# Fitting a nanobody to the strands and loops of a UPF0235 protein

A surface of strands and loops asks a binder to solve two chemical problems together: covering nonpolar side chains, and supplying partners for the charges and backbone groups that lose their water in the process. This site on the UPF0235 protein DRR08_17095, from Gammaproteobacteria, posed both problems to a nanobody.

Target sequence: MDNYQLPITNYQLPITNYQLPITKNGEKVMTFYHWEGEDLVLFVHVQPRASRAGIVGVHGDKLKVKITSAPVDGQANADVCKLFSKVFGVAKSRIVLRSGHTSRDKCFCIKSPKNLPDLIASPMRISR

Starting nanobody: EVQLVESGGGLVQAGGSLRLSCVASGITISNRAIAWYRQPPGNERDWVATIEGGITTYADSVKGRFTVSRDNAKNTLYLQMNSLEPEDTATYYCWDFRKRIWGQGTLVTVSS

Every structure and outcome here was computed, and no binding was measured. Residues are numbered sequentially along each chain, not by an antibody scheme.

At the start, the nanobody's CDR2 lay along the target from Arg98 to His101, while CDR3 reached target Met30, Phe43, Asp61 and Cys107, among others. Framework residues Tyr37, Glu44 and Trp47 also met the target. Each round was compared with the baseline, the best design up to that point.

## Round 1: F97W and R100E

With F97W and R100E in CDR3, binding was predicted to be severely compromised. Binder Phe97 had rested against target Arg98, Ser99 and Cys107, and binder Arg100 had formed a salt bridge with target Asp61. The variant could not be placed reliably, so its contacts were unknown. Glutamate may have repelled Asp61, or tryptophan may have been too bulky. Neither was kept.

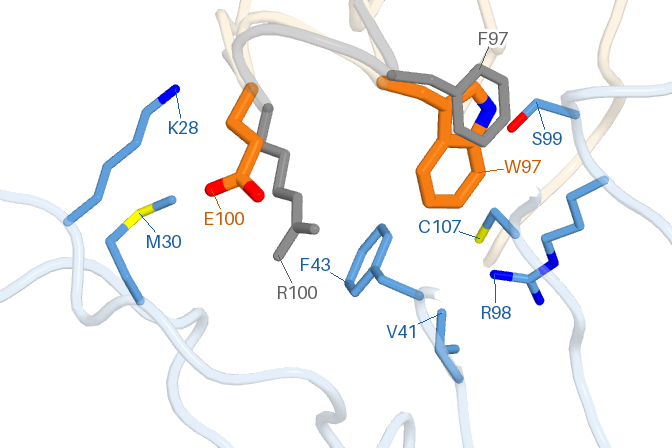
R100E and F97W, with old side chains in gray, new ones in orange, and target residues including Met30, Phe43 and Arg98 in blue. Here and below, any dashes link polar atoms that lie close in one sampled model; some don't hold up in repeat predictions, and the text doesn't count them.

## Round 2: R100K

The predicted affinity with R100K trailed the baseline's by a wide margin. Besides its salt bridge, Arg100 had lain against target Met30 and Phe43 and hydrogen-bonded to the backbone of target Thr31 and Asp61. Lysine preserved the charge but gave no dependable pose. Its small amino group probably could not replace arginine's flat guanidinium, which donates hydrogen bonds in several directions.

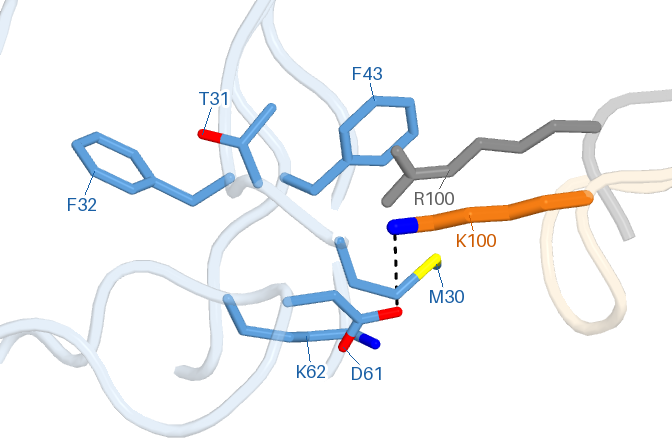
R100K beside target Met30, Thr31, Phe43 and Asp61.

## Round 3: F97L

The binder received F97L, and the computed outcome was a decline in binding. With the ring that had covered target Arg98, Ser99 and Cys107 removed, the binder's position became uncertain. Leucine is also hydrophobic, which suggested that phenylalanine's size or flat face mattered here.

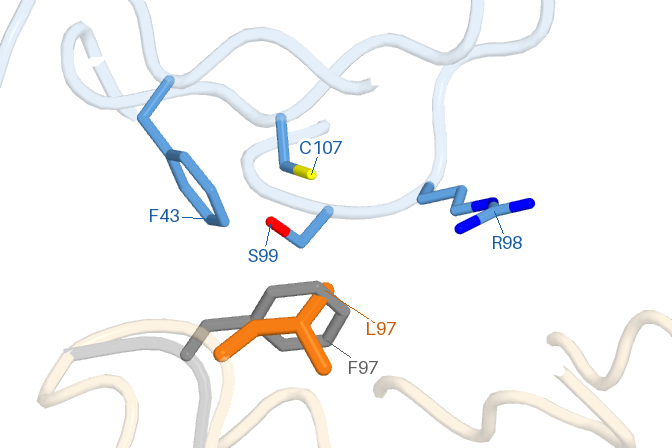
F97L with target Phe43, Arg98, Ser99 and Cys107.

## Round 4: I55L and R100K

Predicted binding after I55L and R100K: sharply reduced. Ile55, in CDR2, had leaned on target His101, but the model was too uncertain to show what leucine did instead. R100K alone had already been very damaging and could account for this result. I55L did not rescue it.

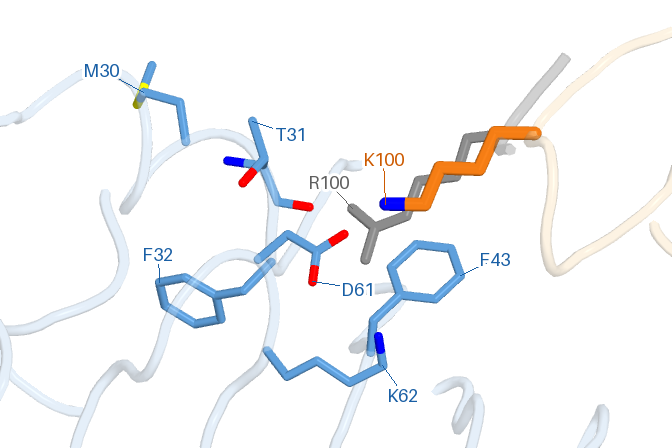
R100K among target Met30, Phe43, Asp61 and Lys62.

## Round 5: E52G

With E52G in CDR2, binding was expected to suffer greatly. Binder Glu52 had sat against target Gly100 and hydrogen-bonded to the backbone of Gly100 and His101. A carboxylate is a good acceptor for a loop's exposed amide groups. Glycine removed that side chain and may also have loosened CDR2, either of which could explain why no clear pose emerged.

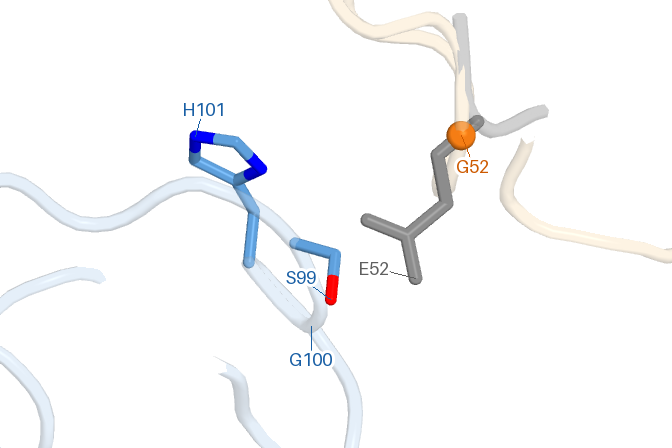
The E52G variant laid onto the baseline's pose, near target Ser99, Gly100 and His101.

## Round 6: A33G and R100Y

The modelled affinity conferred by A33G and R100Y fell far short of the baseline's. Ala33, in CDR1, had only grazed target Ser99, whereas Arg100 had been closely engaged. Tyrosine offers a flat surface but no positive charge for target Asp61, making it the likelier cause. The variant had no trustworthy pose, and neither mutation was tested alone.

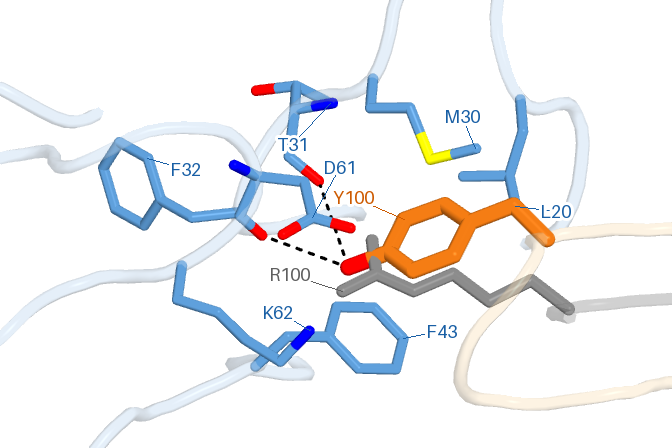
R100Y with target Leu20, Met30, Phe43 and Asp61.

## Round 7: A33L and R100Y

A33L and R100Y were introduced together, and the predicted outcome was a steep decline. The binder again lacked a well-defined position. Whether its side chain near target Ser99 shrank or grew, the result was similar, which pointed toward the shared replacement of Arg100.

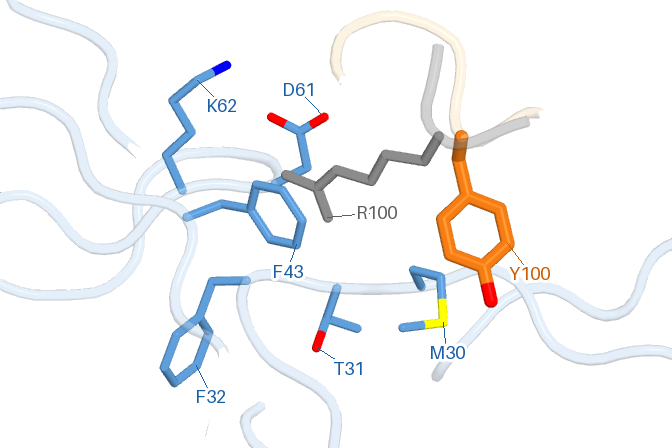
R100Y, with the variant overlaid on the baseline's pose, beside target Met30, Phe43 and Asp61.

## Round 8: I55L and R100T

Computed binding after I55L and R100T: greatly reduced. No new contacts could be assigned with confidence. Threonine can hydrogen-bond, but it is uncharged and was probably too short to reach the target backbone at Thr31 and Asp61. Any effect of leucine near target His101 could not be separated out.

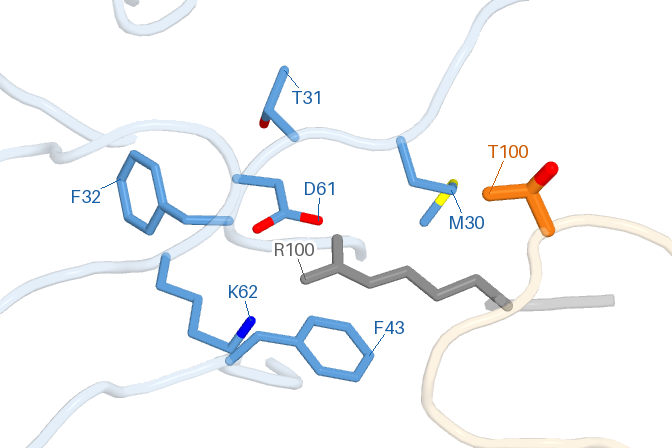
R100T, with the variant placed on the baseline's pose, near target Thr31, Phe43 and Asp61.

## Round 9: I55D and F97M

With I55D and F97M, binding was predicted to be compromised. Aspartate put a charge where isoleucine had offered target His101 a nonpolar surface, and flexible methionine replaced the rigid ring beside target Arg98 and Cys107. Either could have weakened the packing, but the complex was too poorly defined to say which.

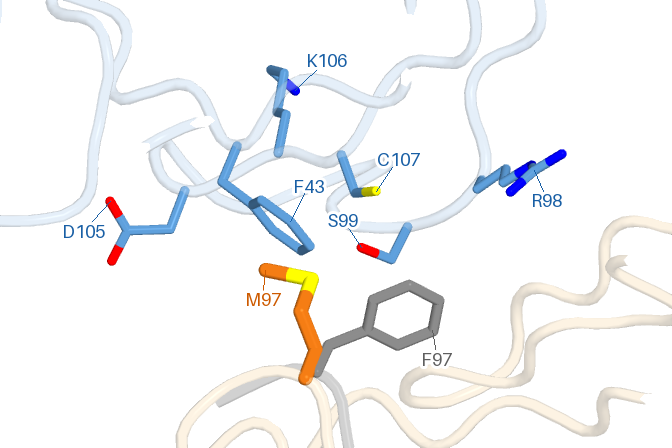
F97M among target Phe43, Arg98, Ser99 and Cys107.

## Round 10: W95E

The expected affinity with W95E lay far below the baseline's. Trp95, in CDR3, had nestled against target Phe43, and the glutamate variant found no convincing pose. A carboxylate is costly to strip of water and a poor partner for a phenyl ring. Losing the large indole may also have disturbed the nanobody's own packing.

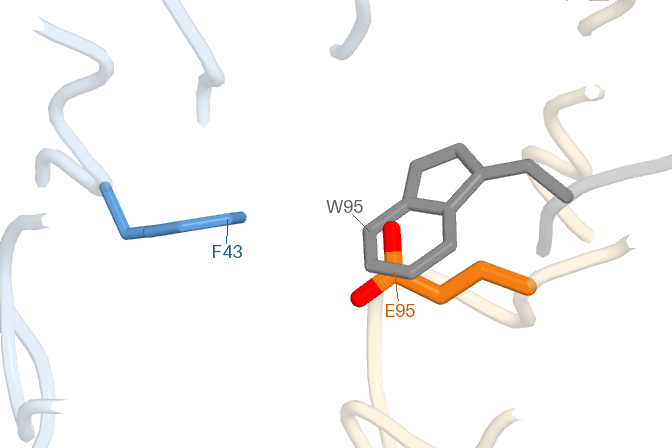
W95E next to target Phe43.

## Round 11: I55V

The mutation I55V was made, and the modelled outcome was essentially no change in binding. Valine touched target His101 as isoleucine had, although the pose shifted. Isoleucine's extra carbon apparently added little. The starting design remained the baseline.

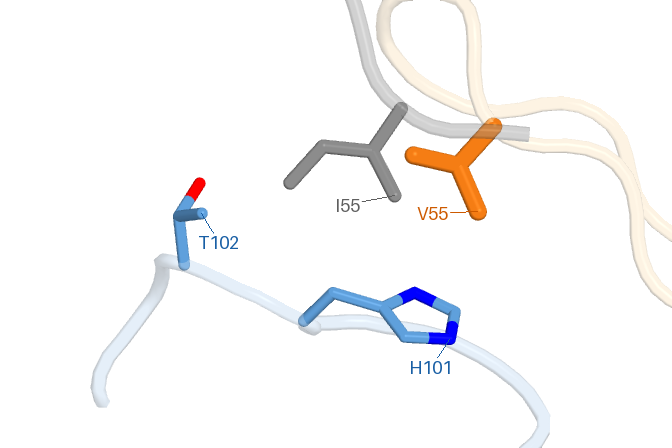
I55V beside target His101 and Thr102.

## Round 12: R100S

Predicted binding after R100S: much reduced. The variant could not be positioned with any certainty. Serine lacks both the length to cover target Met30 and Phe43 and the charge to pair with Asp61. Taken with R100K, this suggested that the site depended on arginine's combination of reach, charge and hydrogen-bond geometry.

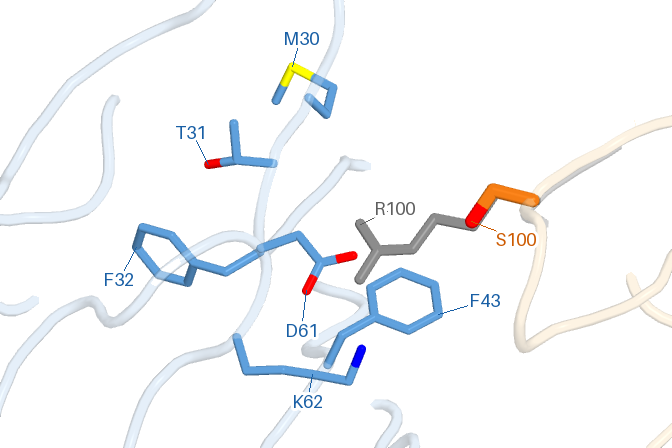
R100S with target Met30, Thr31, Phe43 and Asp61.

## Round 13: T50Q and F97T

With T50Q and F97T, binding was expected to be badly compromised. Thr50, in CDR2, had hydrogen-bonded to the backbone of target Arg98, the same residue that binder Phe97 helped cover. Glutamine may have been too long for that bond, and threonine too small to replace the ring. No reliable pose was available to distinguish these explanations.

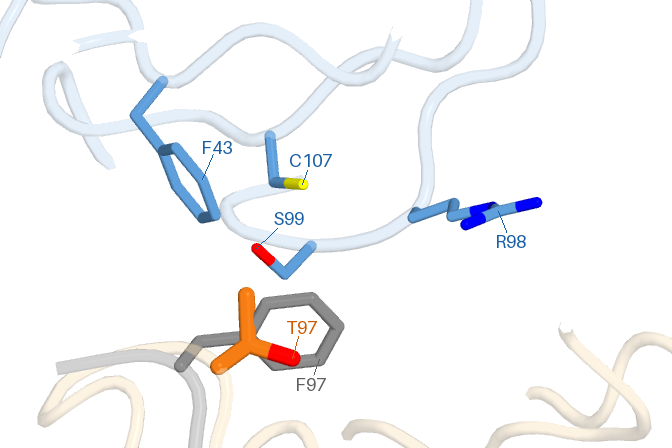
F97T near target Phe43, Arg98, Ser99 and Cys107.

## Round 14: I55W

The predicted affinity conferred by I55W exceeded that of the baseline. Isoleucine had contacted target His101, while tryptophan kept that contact and extended to target Thr102. Trimming this side chain to valine had made little difference, so the gain plausibly came from the broad indole covering surface beyond the reach of either smaller residue. The I55W design became the baseline.

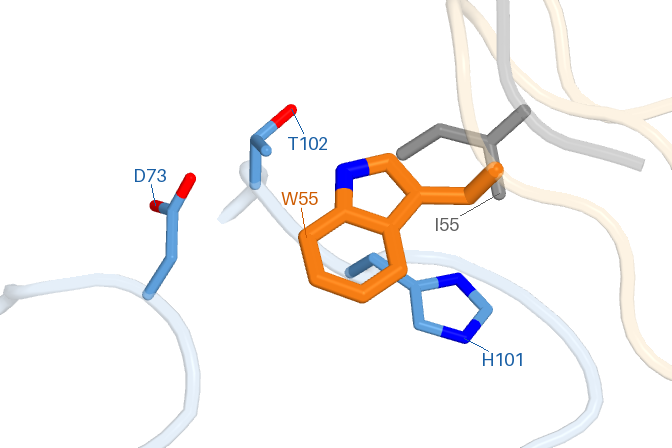
I55W with target Asp73, His101 and Thr102.

## Round 15: I29V and A33S

I29V and A33S were added in CDR1, and the computed outcome was an improvement in binding. Where alanine had merely brushed target Ser99, binder Ser33 hydrogen-bonded to it, gaining a polar contact with little added bulk. Binder residue 29 had no persistent target contact before or after. Elsewhere, binder Asp60 gained a salt bridge with target Lys111.

The new hydroxyl was the most direct explanation, but A33S was never tested alone. Both mutations were carried forward with I55W.

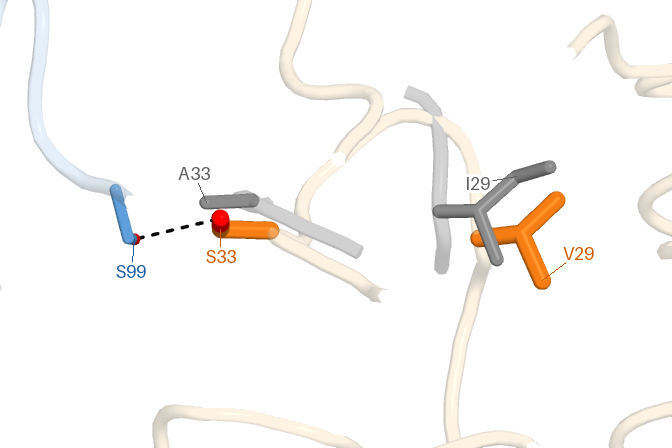
A33S and I29V, shown with target Ser99.

## Round 16: T57V and K99L

Predicted binding after T57V and K99L: improved. In CDR2, Thr57 had lightly touched target Leu97 and His101, and Val57 made similarly faint contact with target Leu97 and Arg98. In CDR3, Lys99 had skimmed target Met30, and Leu99 skimmed both Met30 and Tyr18. These marginal contacts hardly explained the gain.

The pose shifted, however, and binder Trp55 settled against target Leu97, Arg98 and Ser99. The two less polar side chains may have helped indirectly by favoring this arrangement, though their separate contributions were unknown. Both were kept.

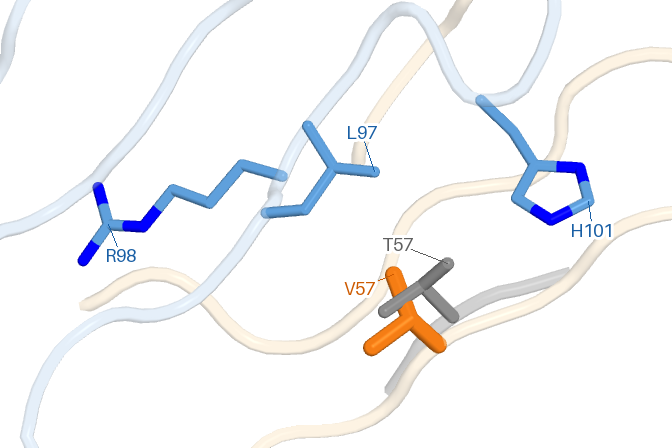
T57V beside target Leu97, Arg98 and His101.

## The resulting design

The best design carried I29V, A33S, I55W, T57V and K99L. It was predicted to bind far better than the starting nanobody, with a confidently modelled interface.

Final sequence: EVQLVESGGGLVQAGGSLRLSCVASGITVSNRSIAWYRQPPGNERDWVATIEGGWTVYADSVKGRFTVSRDNAKNTLYLQMNSLEPEDTATYYCWDFRLRIWGQGTLVTVSS

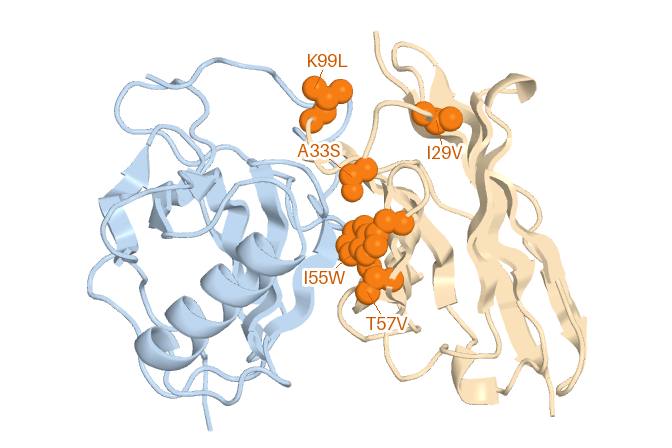
The whole final complex, with the target pale blue, the binder pale orange, and side chains that differ from the start as orange spheres.

## What this target wants from a binder

In CDR3, the predictions favored arginine at binder position 100, where it covered target Met30 and Phe43, paired with Asp61 and bonded to nearby backbone, despite the like charge of target Lys62 close by. They also favored phenylalanine at position 97, against target Arg98, Ser99 and Cys107.

Along the target stretch from Val96 to His101, they favored a mix of hydrogen bonding and aromatic cover. Binder Thr50 and Glu52 engaged the backbone, Ser33 bonded to target Ser99, and Trp47 and Trp55 supplied broad rings. Binder Tyr37 added hydrogen bonding to target Arg98, and binder Glu44 to the backbone of target Gly37. Nonpolar residues at binder positions 57 and 99 were favored as a pair.

The predictions argued against replacing binder Arg100, even with lysine, exchanging Phe97 for leucine, or removing the Glu52 side chain. They also disfavored glutamate in place of Trp95, although that tryptophan was not among the main contacts of the final model. Predicted gains came from leaving these residues intact while changing positions that had made modest contact or none.